Scientist: The target is a putative response regulator receiver protein from Acidicapsa.

Target sequence: MQRLIRPKVSMATILLVDENPLRASLRQSILERAVPDVVRVSEPAEALCLVESVEFARTLRLVITGNHLTGITGPEFVSELRARMPRVPVLVLMNNEEKQAKENAQPGVSYSYANSPEELRATVDDLLNKTTRQSA

Starting minibinder: GDRIRLFAEDDDEELELPSSRRLRLDIDLDPDGRRLTVDLTASRRLLARLRNPRFKAIAEDDDGREYEYYGRISDDDGGDRSPAIRLRRRN

Modelled complex:
């Protein structure tokens, strides 16, 4: 008799928005242990185009983004994402410089100051589980 | 046994290196505790990104004491098949 604690949805996609190539590669390697499909983009505009695609949106479960972005503020980008994908949560990853910024509470938007791979993966697992339960 | 955490110092950030399918870390602490060697297995693209930063390691012994090590990636082998990060303990 199998004991499965992990979410049953194995086709979940995470969109990772991160302009720093090294940081994005390290984050992707962490995320790939939690989901089978991680799609990376370095630019907010590219992310917005992707989430408007019906085929891409079908499996999208979570968008992970930094807060310090080129050409758009973090809050503006989150607003644009939420308008296009109101059912998909957004996780904003804060860095040391951003620890002084106040979080803006919004439904479907979470902020994380995680410093370790284990903390990031745990946060993502929790968000993916909440998305699965709410959809059921 | 010692717990060792490894970080790449990139601009104003410390980025902890995971051990994963994409990046394998084989960590060897010398018996005298003064040097750490980390053998890296990763794609050529990821290894290229790892050549620029400096690295810090924090080792915690069984008594809870922390030791800091600093160093850089080595490219002594003339290629990128099995580069290593060589770190020395700060006094």
């Amino acid at each position: 008799m199998q004991r499965l604690i992990r979410p049953k949805v194995s086709m979940a996609t995470i969109l990772l928005v991160d302009e720093n190539p090294l940081r994005a590669s390290l984050r992707q390697s962490i995320l790939e242990r939690a989901v089978p499909d991680v799609v990376r983009v370095s630019e907010p505009a590219e992310a917005l185009c992707l989430v408007e695609s019906v085929e891409f949106a079908r499996t999208l479960r979570l968008v992970i983004t930094g807060n310090h972005l080129t050409g758009i503020t973090g809050p503006e980008f989150v607003s644009e994402l939420r308008a296009r994908m109101p059912r998909v949560p957004v996780l904003v990853l804060m860095n040391n410089e951003e620890k002084q910024a106040k979080e803006n509470a919004q439904p479907g938007v979470s902020y994380s100051y995680a410093n370790s791979p284990e903390e990031l993966r745990a946060t993502v697992d929790d968000l993916l589980n909440k998305t699965t339960r709410q959809s059921a | 046994g010692d717990r060792i955490r490894l970080f790449a110092e990139d601009d104003d950030e410390e980025l902890e290196l995971p051990s994963s399918r994409r990046l394998r870390l084989d960590i060897d602490l010398d018996p005298d505790g003064r040097r750490l060697t980390v053998d890296l297995t990763a794609s050529r693209r990821l290894l290229a990104r790892l050549r620029n930063p400096r690295f810090k390691a924090i080792a915690e012994d069984d008594d809870g004491r922390e030791y800091e090590y600093y160093g850089r990636i080595s490219d002594d082998d003339g290629g990128d098949r099995s580069p290593a990060i060589r770190l020395r303990r700060r006094n």

Colleague: All structures and outcomes here are model predictions, untested by experiment.

Scientist: What does D10I/S20T/D77G do in the binder?

Colleague: It ranks far higher and becomes the parent sequence. On the first strand, D10 hydrogen-bonds to target N20 and touches L22; isoleucine gives up that bond but lies against N20, L22 and R23. Loop residue T20 meets target S29 more fully than serine, while position 77 makes no lasting contact either way. More nonpolar contact may help, but no single change can take the credit.

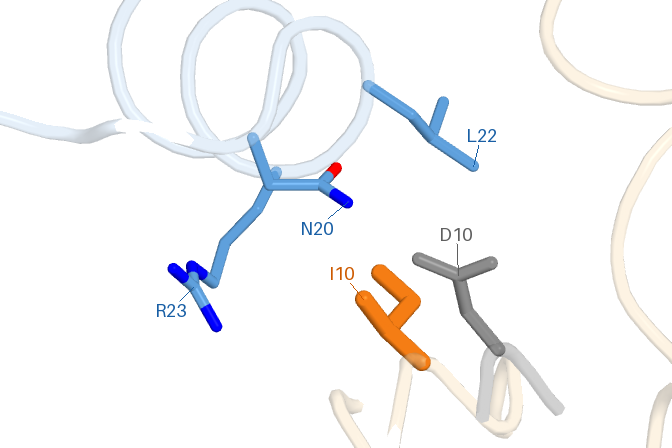
D10I beside target N20, L22 and R23, with the old side chain gray, the new one orange and target residues blue. Throughout, dashed lines are the polar contacts of just the one model drawn; some don't hold up in repeat predictions, and the text doesn't count them.

Scientist: And R22N/D32N/L46F?

Colleague: That ranks lower than the parent sequence. F46, on the binder's first helix, covers target L22, S25 and L26, which leucine only grazes. But in the loop, R22N trades a salt bridge with target E32 for a hydrogen bond, a possible cost. Binder position 32 stays off the interface.

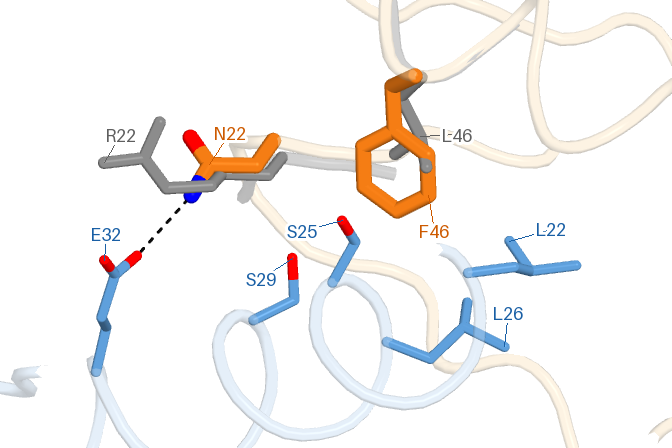
L46F and R22N with target L22, S25, L26, S29 and E32.

Scientist: What about R21G?

Colleague: It is predicted to destabilize the complex greatly, leaving no reliable binding arrangement. Binder R21 has no lasting target contact, so contacts don't explain this. Glycine may loosen the loop.

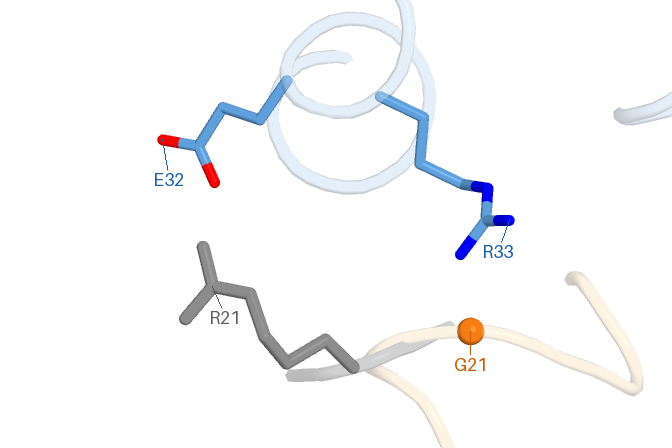
R21G with target E32 and R33.

Scientist: How does R5K/E13Y/L15E fare?

Colleague: It ranks far lower, and its placement is uncertain. On the binder's second strand, tyrosine cannot keep E13's salt bridge to target R23, and glutamate puts charge where L15 meets target R23 and L26. Either could matter; binder R5 only brushes target S116.

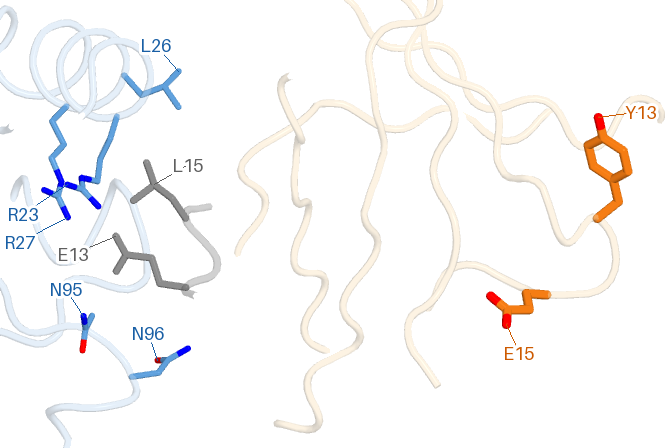
E13Y and L15E overlaid on the parent pose, with target R23, L26, R27, N95 and N96.

Scientist: And D11H/E13M/T20Y?

Colleague: This design ranks much lower, without a dependable pose. Methionine also removes the charge facing target R23, and tyrosine may be too bulky beside target S29. Binder D11 only skims target N20 and R23.

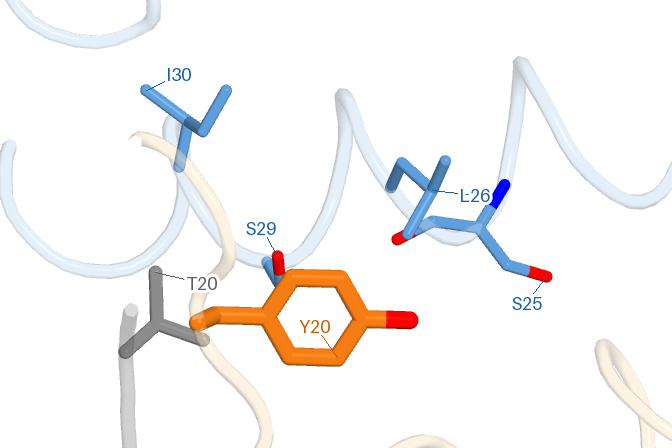
T20Y overlaid on the parent pose, with target S25, L26, S29 and I30.

Scientist: What happens with R5V/E14Q/E16P?

Colleague: The complex is predicted to be strongly destabilized, its geometry unclear. Binder E16 rests against target S116 and P117, and proline, lacking a backbone NH, could distort its strand. The other two changes may contribute.

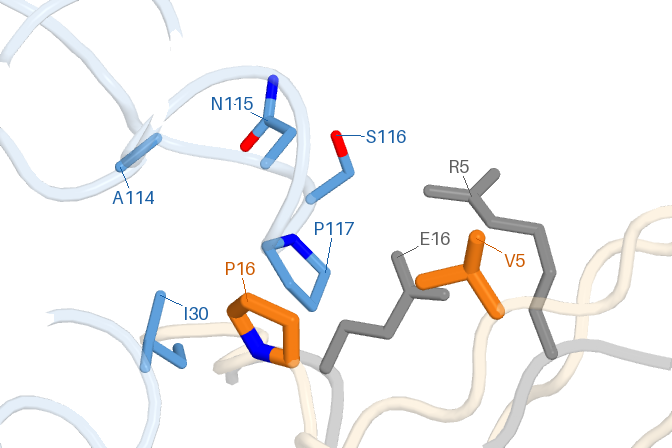
E16P and R5V with target I30, A114, N115, S116 and P117.

Scientist: What about L46I?

Colleague: It ranks far lower. The binder loses leucine's light contacts with target L22, S25 and L26, and its E16 leaves target S116. Isoleucine branches close to the backbone, which may suit this helix less well.

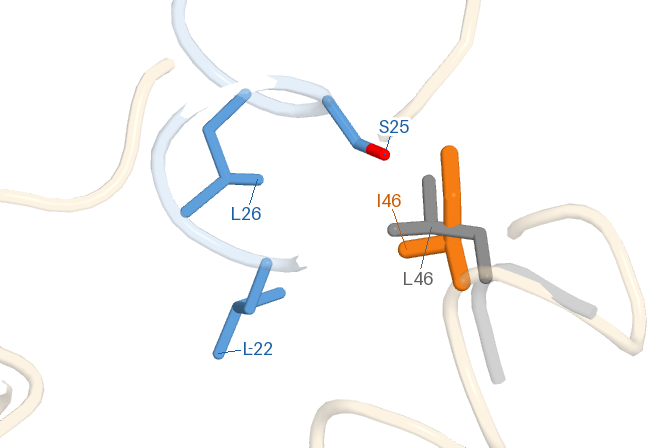
L46I with target L22, S25 and L26.

Scientist: And E13S/E16F/R49Q?

Colleague: That ranks much lower, with no settled placement. Serine removes the salt bridge to target R23, phenylalanine adds bulk near target S116 and P117, and glutamine replaces a helix arginine that touches target P21 and L22 and hydrogen-bonds to S25. Their effects can't be separated.

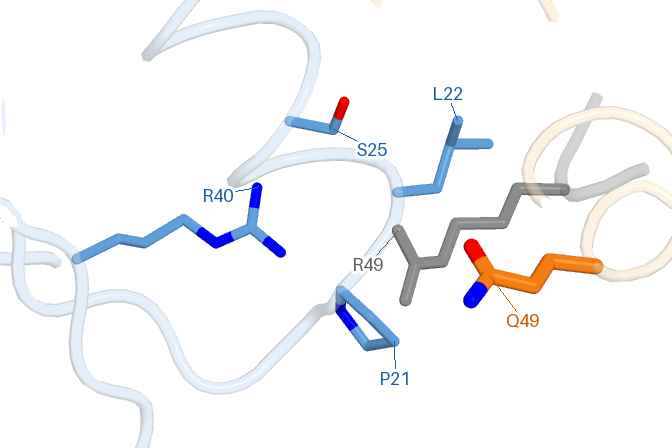
R49Q with target P21, L22, S25 and R40.

Scientist: What does E14Q do alone?

Colleague: It is predicted to destabilize the complex considerably. Neither side chain contacts the target consistently, though binder E16 loses touch with target S116, so the cause is unclear. The earlier drop with E16P therefore can't be pinned on proline.

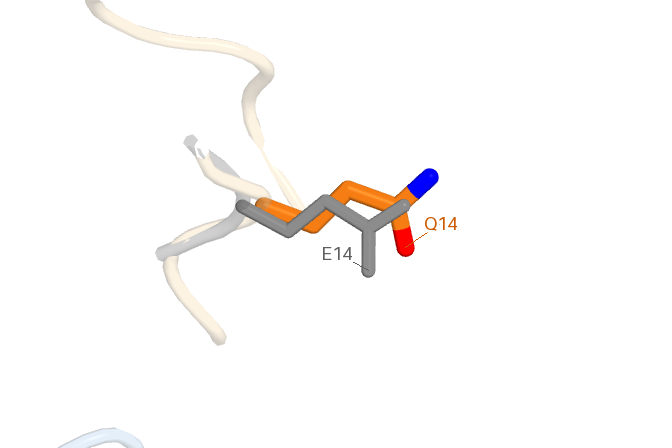
E14Q, with no target residue close enough to show.

Scientist: How about D11E/E13D/L17V?

Colleague: It ranks far lower, and the pose is unresolved. Each change keeps its chemical character but alters reach. D13 may fall short of target R23, and V17 short of target L26, which binder L17 touches.

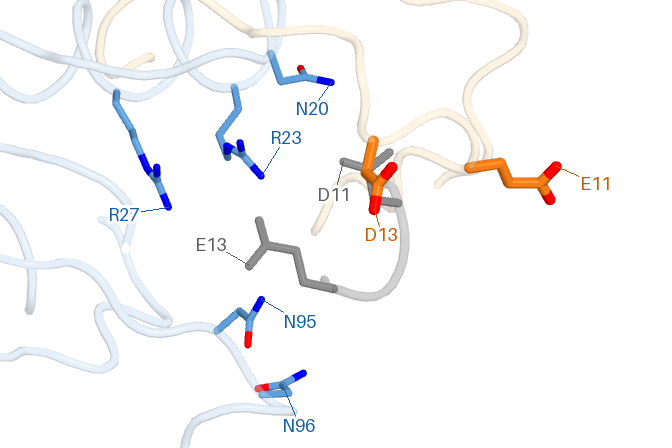
E13D and D11E overlaid on the parent pose, with target N20, R23, R27, N95 and N96.

Scientist: And L50R?

Colleague: A large destabilization is predicted, with no trustworthy arrangement. Binder L50 sits on the helix against target L22, and a charged side chain probably suits that greasy contact poorly.

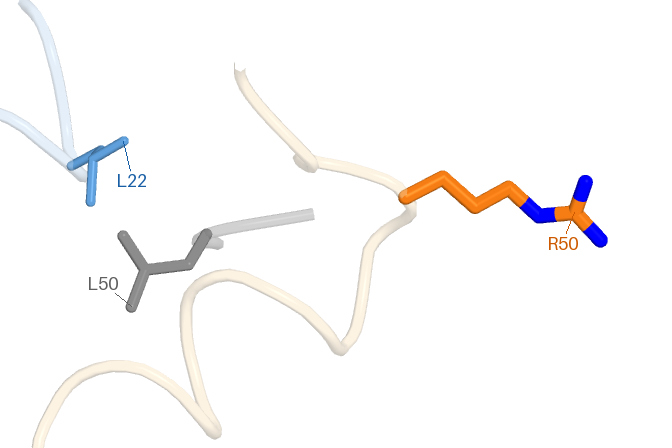
L50R overlaid on the parent pose, with target L22.

Scientist: What about L23G?

Colleague: It ranks much lower and cannot be placed reliably. Binder L23 only grazes target L26, so the leucine may matter more for supporting its own loop.

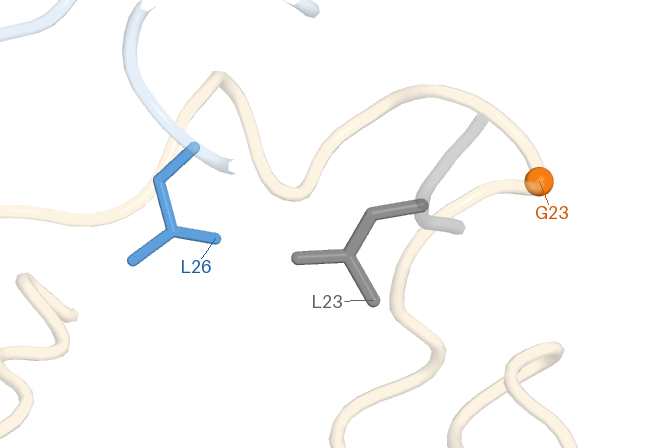
L23G overlaid on the parent pose, with target L26.

Scientist: And R49L?

Colleague: It is predicted to stabilize the complex and becomes the parent sequence. Leucine keeps arginine's contacts with target P21 and L22, losing the hydrogen bond to S25 but also the positive charge near target R40. Less repulsion, with the nonpolar contact preserved, plausibly explains the gain.

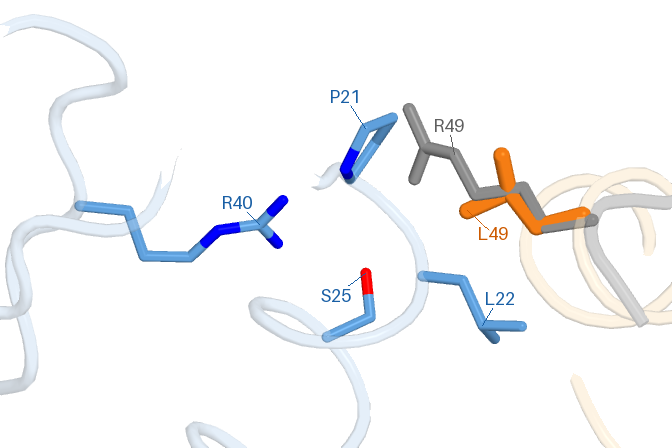
R49L with target P21, L22, S25 and R40.

Scientist: How does I10T/L15Y/L49I compare?

Colleague: It ranks far below the new parent sequence, its placement in doubt. Threonine adds polarity beside target L22, tyrosine adds bulk at target R23 and L26, and isoleucine reshapes the contact with target P21 and L22. Any could disturb the fit.

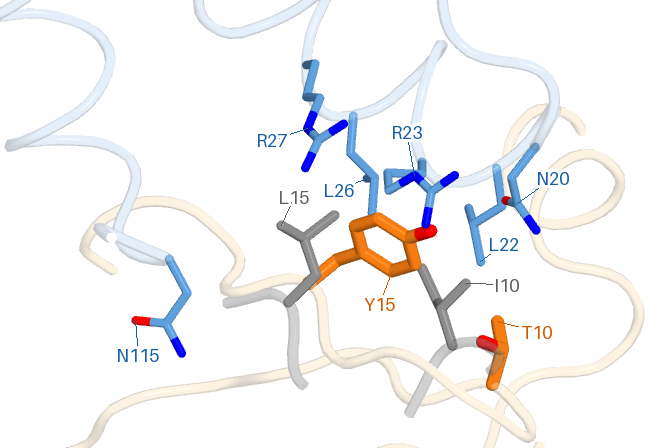
L15Y and I10T overlaid on the parent pose, with target N20, L22, R23, L26, R27 and N115.

Scientist: What about T20K?

Colleague: It is predicted to destabilize the complex sharply, leaving the pose uncertain. In this parent sequence, T20 both touches and hydrogen-bonds to target S29. Long, charged lysine probably cannot copy that close fit.

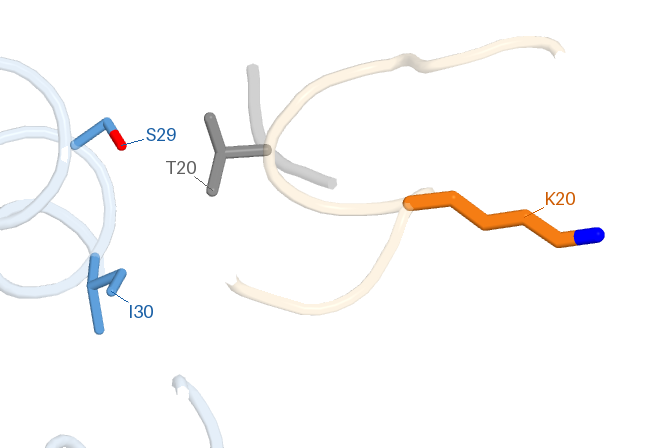
T20K overlaid on the parent pose, with target S29 and I30.

Scientist: And L17Y/L46F/L49G?

Colleague: It ranks much lower, with no clear binding geometry. Glycine removes the side chain covering target P21 and L22 and may weaken the helix. The two aromatics could also crowd the neighboring target surface, from L22 to L26.

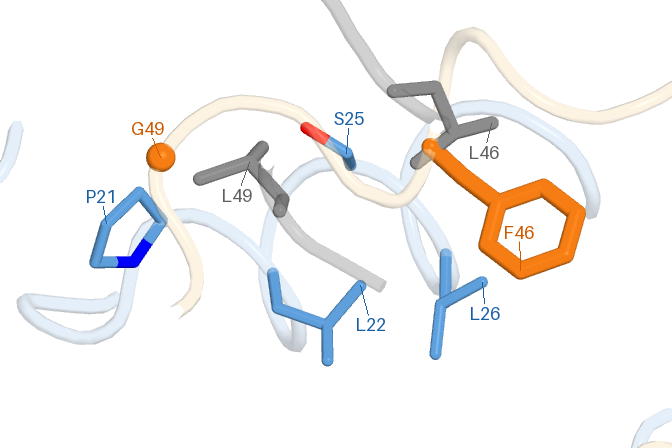
L46F and L49G overlaid on the parent pose, with target P21, L22, S25 and L26.

Scientist: What comes of E16D/P18I/R21V?

Colleague: Strong destabilization is predicted, without a reliable pose. In the parent sequence, E16 forms a backbone hydrogen bond with target N115, and P18 nestles among target L26, I30 and P117. Replacing them, or the loop's R21, may shift this stretch of binder.

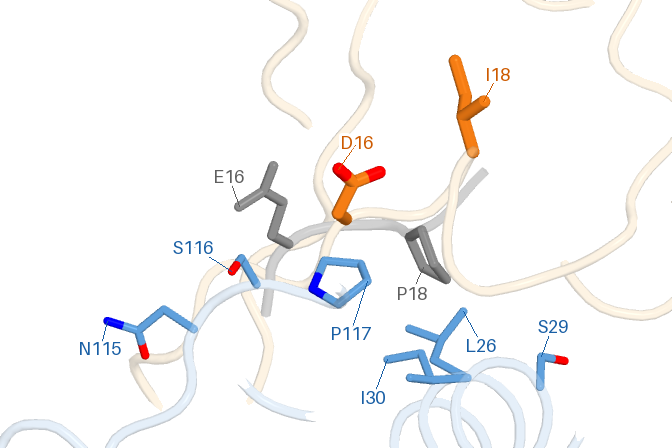
E16D and P18I with target L26, S29, I30, N115, S116 and P117.

Scientist: And E14T/P18V/L23F?

Colleague: It ranks far lower. V18 keeps target P117 but loses L26 and I30, position 14 swaps a backbone hydrogen bond with target N115 for a bond to N96, and binder P53 leaves target L22. F23 gains contact with target L26 and binder D11 bonds to target N20, apparently without making up the losses.

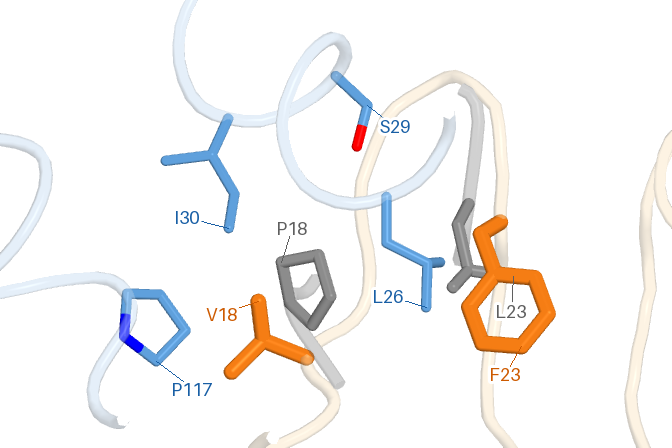
P18V and L23F with target L26, S29, I30 and P117.

Scientist: Which design is best overall?

Colleague: The one carrying D10I/S20T/R49L/D77G. It ranks far higher than the start, and its interface is predicted with confidence.

Final sequence: GDRIRLFAEIDDEELELPSTRRLRLDIDLDPDGRRLTVDLTASRRLLALLRNPRFKAIAEDDDGREYEYYGRISDDGGGDRSPAIRLRRRN

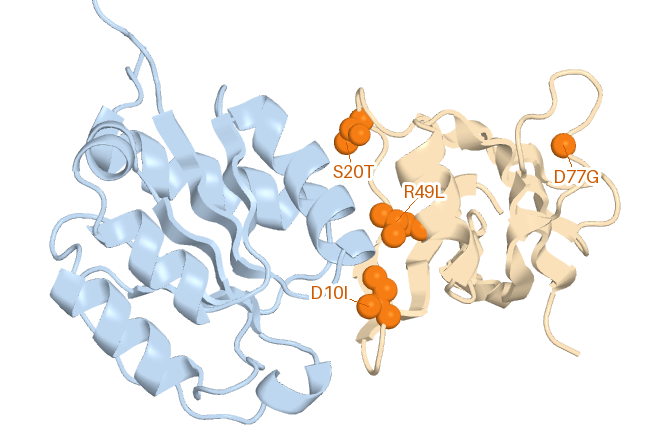
The final complex, with the target pale blue, the binder pale orange and side chains that differ from the start as orange spheres.

Scientist: What does this target want from a binder?

Colleague: The predictions favor nonpolar cover for its helix: binder I10, L49, L50 and P53 around target L22, and binder L15, L17 and P18 along target L26. Around that, they favor acidic E13 facing target R23 and R27, basic R22 facing target E32, small polar T20 at target S29, and a strand whose positions 14 and 16 hydrogen-bond to target N115. Many of these preferences rest on combined changes, so they are tentative.

Single changes argue against arginine at binder positions 49 and 50, lysine at 20, and glycine at 21 or 23. Even the mild-looking L46I and E14Q rank far lower, so the predictions also favor keeping residues that make little direct contact there.